Antibody design against Enterococcus phage tail assembly chaperone G

Target sequence: MAIKIKFKLNGKNRTFTQQTINARKMRKLFKFYSDMSKVENGETTKSELDVLDDMLILVENFFDDQDVNFDNLLDGLEATELMPTLQDVFEQVAQLGQDEKKI

Starting antibody Fv, with each chain numbered sequentially: VH: EVQLVESGGGLVQPGGSLRLSCAASGFSSSYKATHWVRQAPGKGLEWVASIKFFRGGTYYADSVKGRFTISADTSKNTAYLQMNSLRAEDTAVYYCARDSEDYLLNFFSYFAYWGQGTLVTVSS VL: DIQMTQSPSSLSASVGDRVTITCRASQDEYTVYAWYQQKPGKAPKLLIYSASKLQSGVPSRFSGSRSGTDFTLTISSLQPEDFATYYCQQFNLLIMQYTFGQGTKVEIK

A model of the two together, with the target as the first chain:
């Protein structure tokens, strides 16, 4: 199952598609969720800005399309859409892991 | 004022179907998750299903996967639970619940708002 | 499978008593925790999130703590309005699954 993200690039609304997520990319998502649960439970600390930057880098890594990158994501999404859009991509990738059994 | 109201409960035969509704008011609906939690008479709480309103991502407990479908109509700020192939063990009060809006990071989910519940009875 | 084992299943206590309820998770990877209070005939109410943070409007006599896979809810001085059933909850943020403990009923002695 492919994953998708939508954002504005060069004045046009675009949909970008990544057909497959390999084991290395999936492991990065697992690491991110492990780190986030530790932050929430008070085992570690991380600023909200650092979390946002990590999310942007991770989404960039999920897509082979070079137009899906840190700067284009920041520029192409409205402030109220940024976090929900990034979280939706993470949920799409996590869903693939459930369908293909645990990695 | 934040408010959740469930409706659609009733008596249904085993194998039958029923659709529950959860109408919400006082929320921003675009970035919210809605959850269904059930409680069999005299028993504890059991999570059933969740939907994220942004893209409609859906998640189910193993006990209901394949039989229940959660959906939402963001224009009506309403979530639905379609229950098919009902069994006696599905008899419960069904609550809808919603996450707090207090966090920038919407990964974490804690059921901060609850409706009053609607009773579903599955009996011959 | 994720299991939450809550103990005791019930207890009797007097107003002013210190009450401790424990919940044990079968595993703790990618997990966050909450506690809920439920009075008869009413919907549950969120008390504690993130294992130890108080929800808005919850009295400071409630506290939560974590040690490994053990999660504790403490009521430092039980009040008449605290007689209720308490549920712990685990959320696994990787698989988007929620699991409640079986509940602890706190009764007046």
């Amino acid at each position: 199952m492919a994953i998708k993200i939508k954002f504005k690039l060069n004045g046009k609304n675009r949909t970008f598609t990544q057909q497959t997520i390999n084991a290395r990319k999936m492991r990065k998502l697992f690491k991110f969720y492990s780190d986030m649960s530790k932050v929430e439970n008070g085992e570690t600390t991380k600023s909200e800005l650092d979390v946002l930057d990590d999310m942007l880098i991770l989404v960039e890594n999920f897509f082979d399309d070079q137009d899906v990158n840190f700067d284009n994501l920041l520029d192409g999404l409205e402030a109220t859409e940024l976090m929900p859009t990034l979280q939706d991509v993470f949920e799409q990738v996590a869903q693939l892991g459930q369908d293909e059994k645990k990695i | 004022e934040v408010q959740l109201v469930e409706s659609g409960g009733g008596l249904v035969q085993p194998g039958g179907s029923l659709r529950l509704s959860c109408a919400a008011s006082g929320f921003s609906s675009s970035y919210k998750a809605t959850h269904w939690v059930r409680q069999a008479p005299g028993k504890g709480l059991e999570w059933v299903a969740s939907i994220k309103f942004f893209r409609g991502g859906t998640y189910y407990a193993d006990s209901v996967k394949g039989r229940f479908t959660i959906s939402a109509d963001t224009s009506k700020n309403t979530a639905y639970l379609q229950m098919n192939s009902l069994r006696a063990e599905d008899t419960a009060v069904y609550y809808c619940a919603r996450d707090s809006e207090d966090y920038l990071l919407n990964f974490f989910s804690y059921f901060a708002y609850w409706g009053q519940g609607t009773l579903v009875t599955v009996s011959s | 499978d994720i299991q939450m084992t809550q103990s005791p299943s019930s207890l009797s206590a007097s107003v002013g008593d210190r009450v401790t309820i424990t919940c044990r998770a079968s595993q703790d990877e990618y997990t966050v925790y909450a506690w809920y209070q439920q009075k008869p005939g009413k919907a549950p109410k969120l008390l504690i999130y993130s294992a130890s943070k108080l929800q808005s409007g919850v009295p400071s006599r409630f506290s939560g703590s974590r040690s490994g896979t053990d999660f504790t809810l403490t009521i430092s001085s039980l009040q008449p309005e605290d007689f209720a059933t308490y549920y712990c909850q685990q959320f696994n943020l990787l698989i988007m699954q929620y699991t409640f403990g079986q509940g602890t009923k706190v009764e007046i002695k």

Nothing here is measured in a lab: all structures and outcomes are computed predictions.

1. Q: What does light-chain L94K do in CDR-L3? A: It is predicted to be harmless. Leucine packs against target F30 and Y33, while lysine keeps only F30, probably through its hydrocarbon stem. The starting design remains the parent sequence.

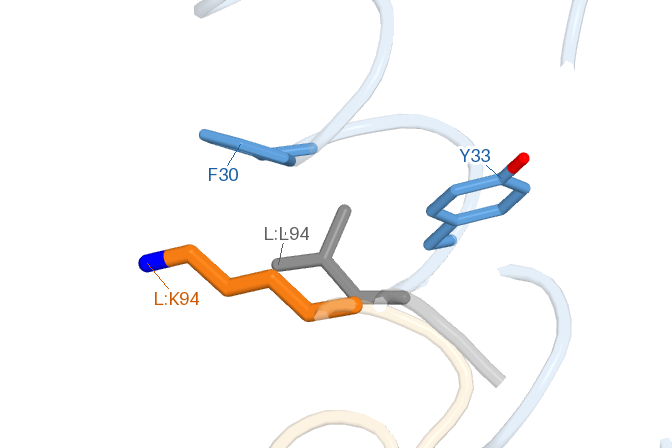
Light-chain L94K beside target F30 and Y33, with the old side chain gray, the new one orange and target residues blue. Here and below, any dashes link polar atoms that lie close in one sampled model; the description keeps to bonds found in a majority of the models.

2. Q: How does heavy-chain F54V+L104N with light-chain A51T fare? A: Predicted binding is about the same. In CDR-H2, valine keeps target P84 but loses T85 and D88. The polar N104 (CDR-H3) and T51 (CDR-L2) add hydrogen bonds to target E48 and N41 respectively, perhaps offsetting that loss. None is kept.

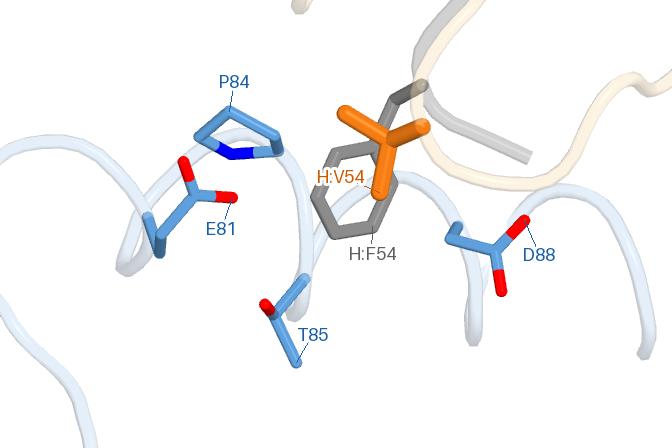
Heavy-chain F54V with target E81, P84, T85 and D88.

3. Q: What follows from light-chain T31G in CDR-L1? A: Predicted affinity increases. The backbone hydrogen bond to target N41 survives, while light-chain E29 gains a hydrogen bond to target S34 and light-chain L93 reaches target M36. Removing the side chain may let the loop settle against the helix. This variant becomes the parent sequence.

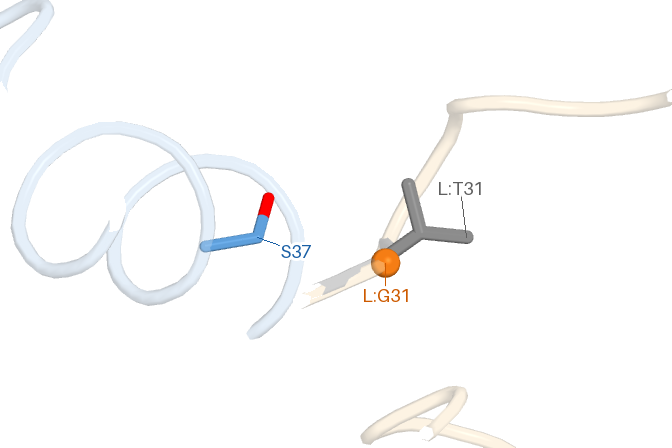
Light-chain T31G near target S37.

4. Q: What about heavy-chain L105F+S109E with light-chain V32T? A: The combination is predicted to be advantageous. In CDR-H3, residue 105 moves from target V51 to M83, a flexible nonpolar partner that suits an aromatic ring. Residue 109 has no steady contact before or after, and T32 in CDR-L1 covers target S37 and E40 as valine does. No edit can be credited individually, and all three join the parent sequence.

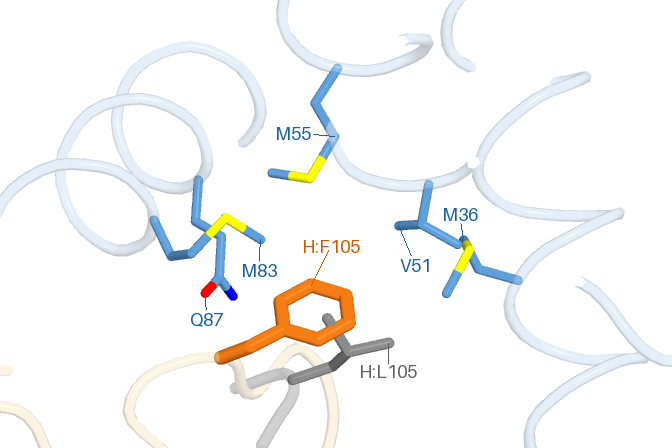
Heavy-chain L105F among target M36, V51, M55, M83 and Q87.

5. Q: How does light-chain L94W compare with the parent sequence? A: It ranks lower. Tryptophan keeps target F30 and Y33 and adds packing against M26, L29, A94 and Q98, but loses leucine's backbone hydrogen bond to Q98. The big ring may crowd this spot despite touching more of it. Leucine stays.

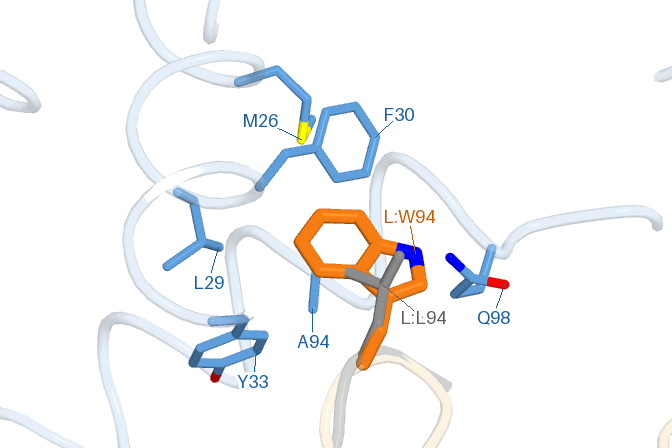
Light-chain L94W with target M26, L29, F30, Y33, A94 and Q98.

6. Q: And light-chain L94F? A: Predicted binding is weaker. Phenylalanine retains leucine's contacts, including the backbone bond, and also packs against target A94 and Q98. Losing that bond therefore cannot explain both aromatic variants, and a poor fit for rigid rings seems likelier. The edit is dropped.

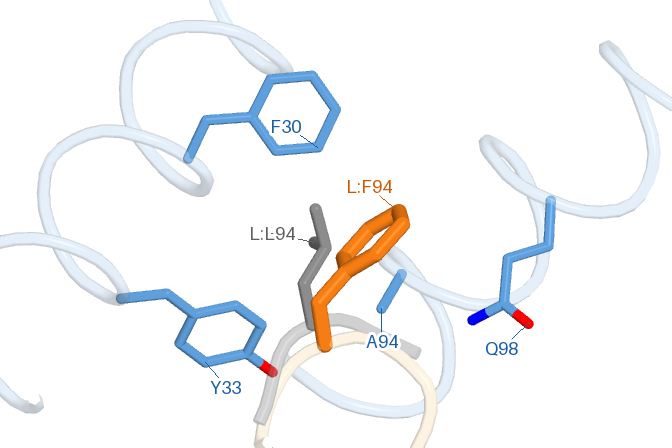
Light-chain L94F with target F30, Y33, A94 and Q98.

7. Q: What is the effect of heavy-chain F108V in CDR-H3? A: It is predicted to be tolerated. Phenylalanine covers target M36, S37 and E40, and valine only E40. Light-chain L93 picks up the other two, which may compensate. The parent sequence is unchanged.

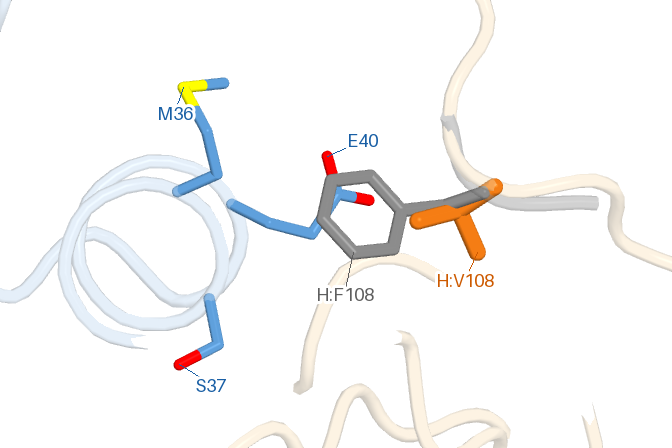
Heavy-chain F108V beside target M36, S37 and E40.

8. Q: How does heavy-chain F108I with light-chain S50R+L94F rank? A: Far lower. I108 touches only target E40, and F94 loses target Y33. In CDR-L2, arginine swaps serine's hydrogen bond to target E40 for a salt bridge, yet may be too long for the space. Since L94F alone is predicted to be harmful, arginine need not bear all the blame. All are discarded.

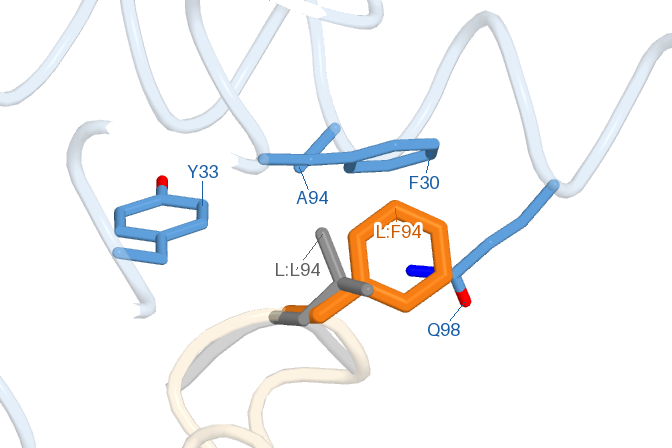
Light-chain L94F near target F30, Y33, A94 and Q98.

9. Q: What happens with light-chain Y30L in CDR-L1? A: Predicted affinity decreases sharply, so tyrosine stays. Both side chains pack against target F30, Y33 and S34, and the only contact lost is between heavy-chain F54 and target E81. That hardly explains the drop, but a flat ring may fit this aromatic patch better than a branched chain.

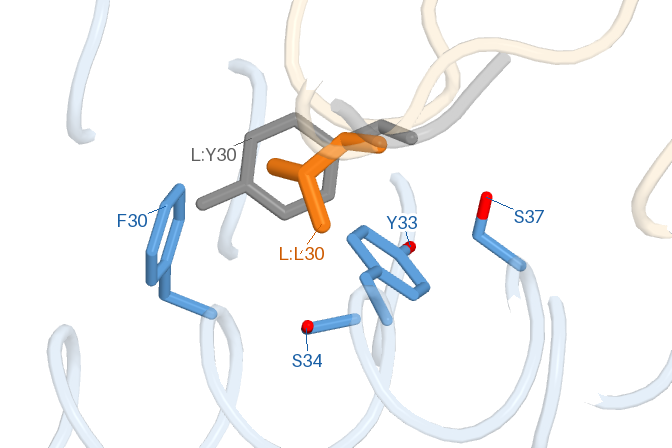
Light-chain Y30L against target F30, Y33, S34 and S37.

10. Q: What does heavy-chain D102E+F107L+F108G do in CDR-H3? A: It is predicted to be harmful and is not kept. Residue 102 has no steady contact either way. L107 holds target F32, M36 and Q87 but loses M55 and F90, while G108 trades side-chain packing for a backbone hydrogen bond to target E40. Removing both rings probably leaves nonpolar surface poorly covered.

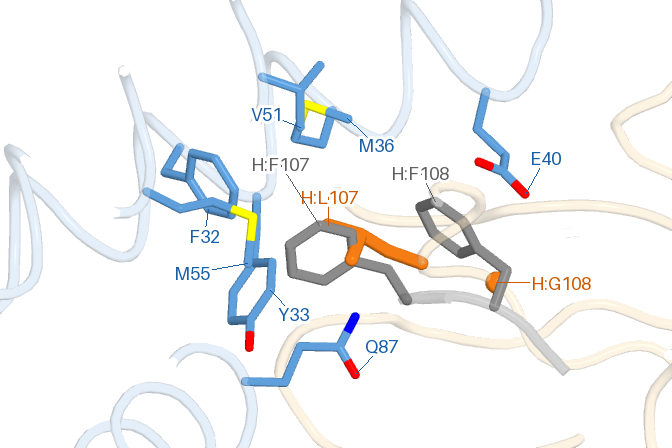
Heavy-chain F107L+F108G with target F32, Y33, M36, E40, V51, M55 and Q87.

11. Q: How does heavy-chain F107I with light-chain G31I+S50L fare? A: Predicted binding is much weaker. I107 loses target M36, M55 and F90, and I31 loses the backbone bond to target N41. L50 cannot hydrogen-bond to target E40, and heavy-chain Y110 loses its bond to that carboxylate too. Any of these losses could matter, and the parent sequence stands.

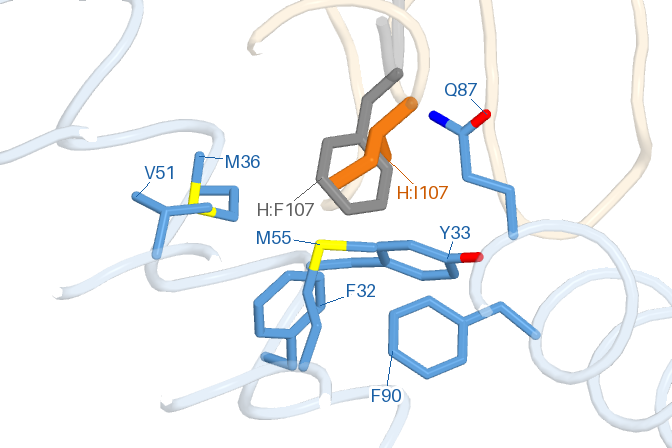
Heavy-chain F107I among target F32, Y33, M36, V51, M55, Q87 and F90.

12. Q: What comes of heavy-chain Y110Q with light-chain L94I+I95M? A: The set is predicted to be very damaging and is dropped. In CDR-H3, glutamine loses tyrosine's packing and hydrogen bond with target E40. I94 keeps leucine's contacts, while M95 exchanges packing on target Q98 for a backbone bond. The loss at E40 is a plausible cause, though it is not isolated.

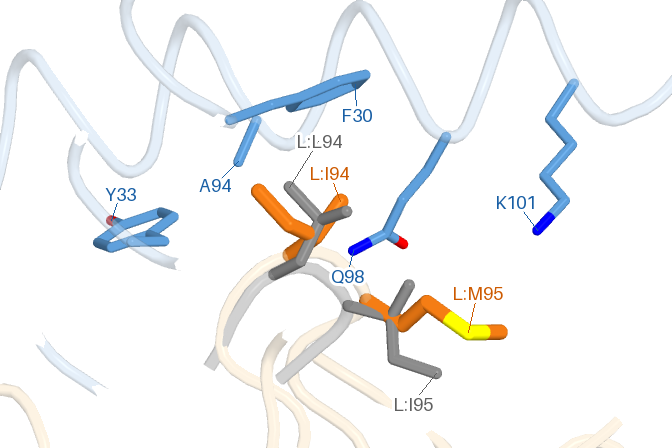
Light-chain L94I+I95M with target F30, Y33, A94, Q98 and K101.

13. Q: Where does heavy-chain K52H with light-chain Y30L+S50R rank? A: Far below the parent sequence, which stays. The binder cannot be placed reliably, so its new contacts are unknown. Histidine, shorter and mostly neutral, is unlikely to reproduce the salt bridge from K52 in CDR-H2 to target E91, but Y30L already causes a large predicted drop alone.

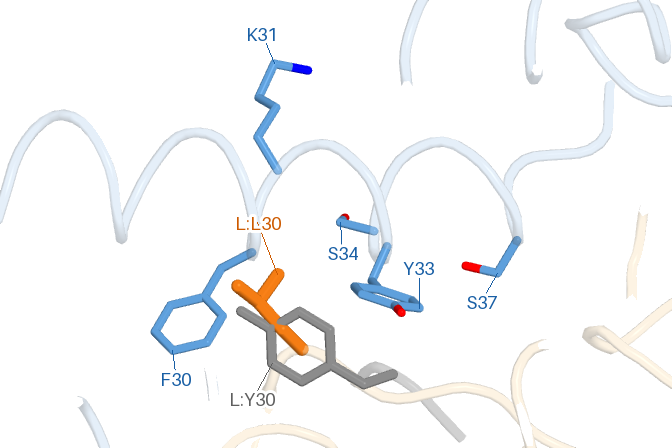
Light-chain Y30L near target F30, K31, Y33, S34 and S37.

14. Q: What is the effect of heavy-chain Y103L+F105E with light-chain L93A? A: Predicted affinity decreases steeply, and none is retained. The binder shifts, with L103 in CDR-H3 newly touching target T80 and A93 in CDR-L3 still touching target Y33. E105 loses target M83, and a charged group is probably a poor substitute beside methionine, though the edits cannot be separated.

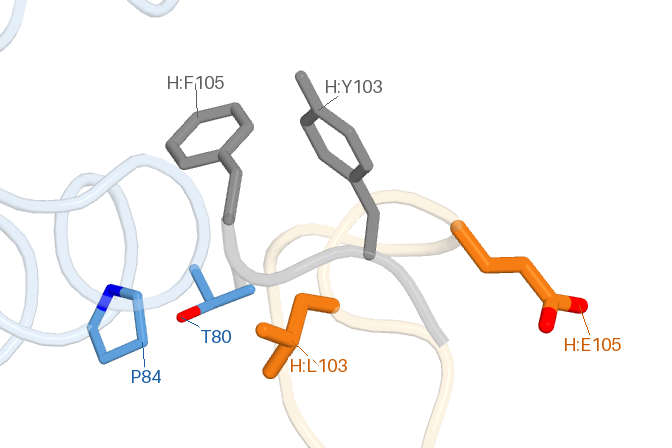
Heavy-chain Y103L+F105E near target T80 and P84, with the old binder laid onto the new pose.

15. Q: What does heavy-chain G57N+L104Y+N106S do? A: It is predicted to be helpful. In CDR-H2, where glycine has no steady contact, asparagine hydrogen-bonds to target D88 and E91, and heavy-chain R55 trades its bond to target T85 for a salt bridge with D88. Y104 only grazes target M83, and residue 106 loses its backbone bond to target Q87. Donating hydrogen bonds to the acidic pair may explain the gain, but no variant isolates it. All three enter the parent sequence.

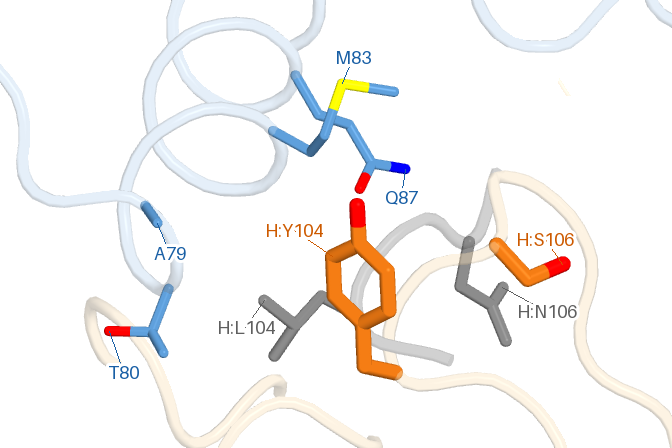
Heavy-chain L104Y+N106S with target A79, T80, M83 and Q87.

16. Q: How does heavy-chain F54H+Y110F with light-chain M96Q compare? A: Predicted binding is essentially unchanged, and the edits are not adopted. H54 keeps target P84, loses T85 and hydrogen-bonds to E81. F110, lacking a hydroxyl, loses the bond to target E40 and scarcely touches it, so that bond seems dispensable here. Residue 96 in CDR-L3 only brushes target E91 either way.

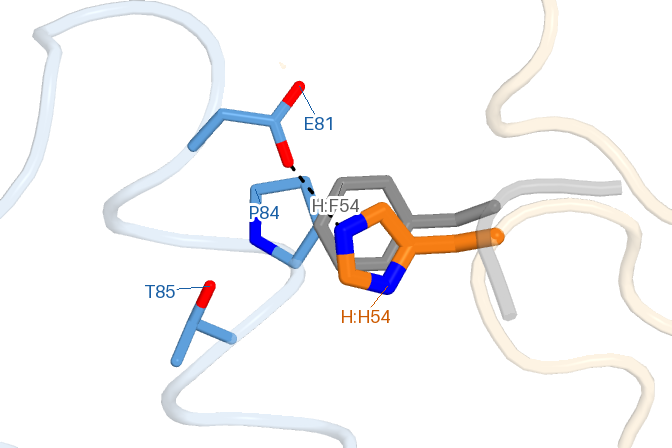
Heavy-chain F54H beside target E81, P84 and T85.

Variant 15 is the best overall and ranks far above the start, with a confidently predicted interface. It carries heavy-chain G57N+L104Y+L105F+N106S+S109E and light-chain T31G+V32T.

Final sequence: VH: EVQLVESGGGLVQPGGSLRLSCAASGFSSSYKATHWVRQAPGKGLEWVASIKFFRGNTYYADSVKGRFTISADTSKNTAYLQMNSLRAEDTAVYYCARDSEDYYFSFFEYFAYWGQGTLVTVSS VL: DIQMTQSPSSLSASVGDRVTITCRASQDEYGTYAWYQQKPGKAPKLLIYSASKLQSGVPSRFSGSRSGTDFTLTISSLQPEDFATYYCQQFNLLIMQYTFGQGTKVEIK

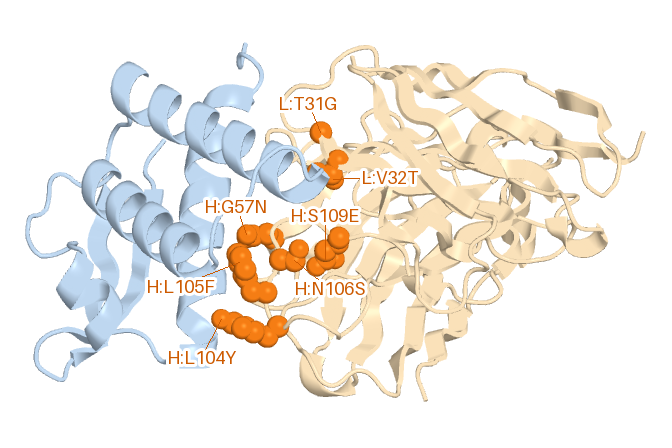
The final complex, with the target pale blue, the binder pale orange and side chains that differ from the start as orange spheres.

The predictions favor aromatic rings on this target's nonpolar helical surface: light-chain Y30 against target F30 and Y33, heavy-chain F107 among target F32, M36, M55 and F90, and heavy-chain F105 on target M83. Only the first is tested by a single edit. They also favor glycine at light-chain 31, whose backbone bonds to target N41.

The preferred design meets the target's acids with positive charges and hydrogen-bond donors: heavy-chain K52, R55, N57 and Y59 at target D88 and E91, and light-chain S50 and heavy-chain Y110 at target E40. Heavy-chain 54 and 108 appear more forgiving.

The predictions argue against aromatic rings at light-chain 94 and leucine at light-chain 30. Less certainly, since these edits come in groups, they disfavor long or nonpolar side chains at light-chain 50, glutamate at heavy-chain 105, and loss of the ring at heavy-chain 107 or 110.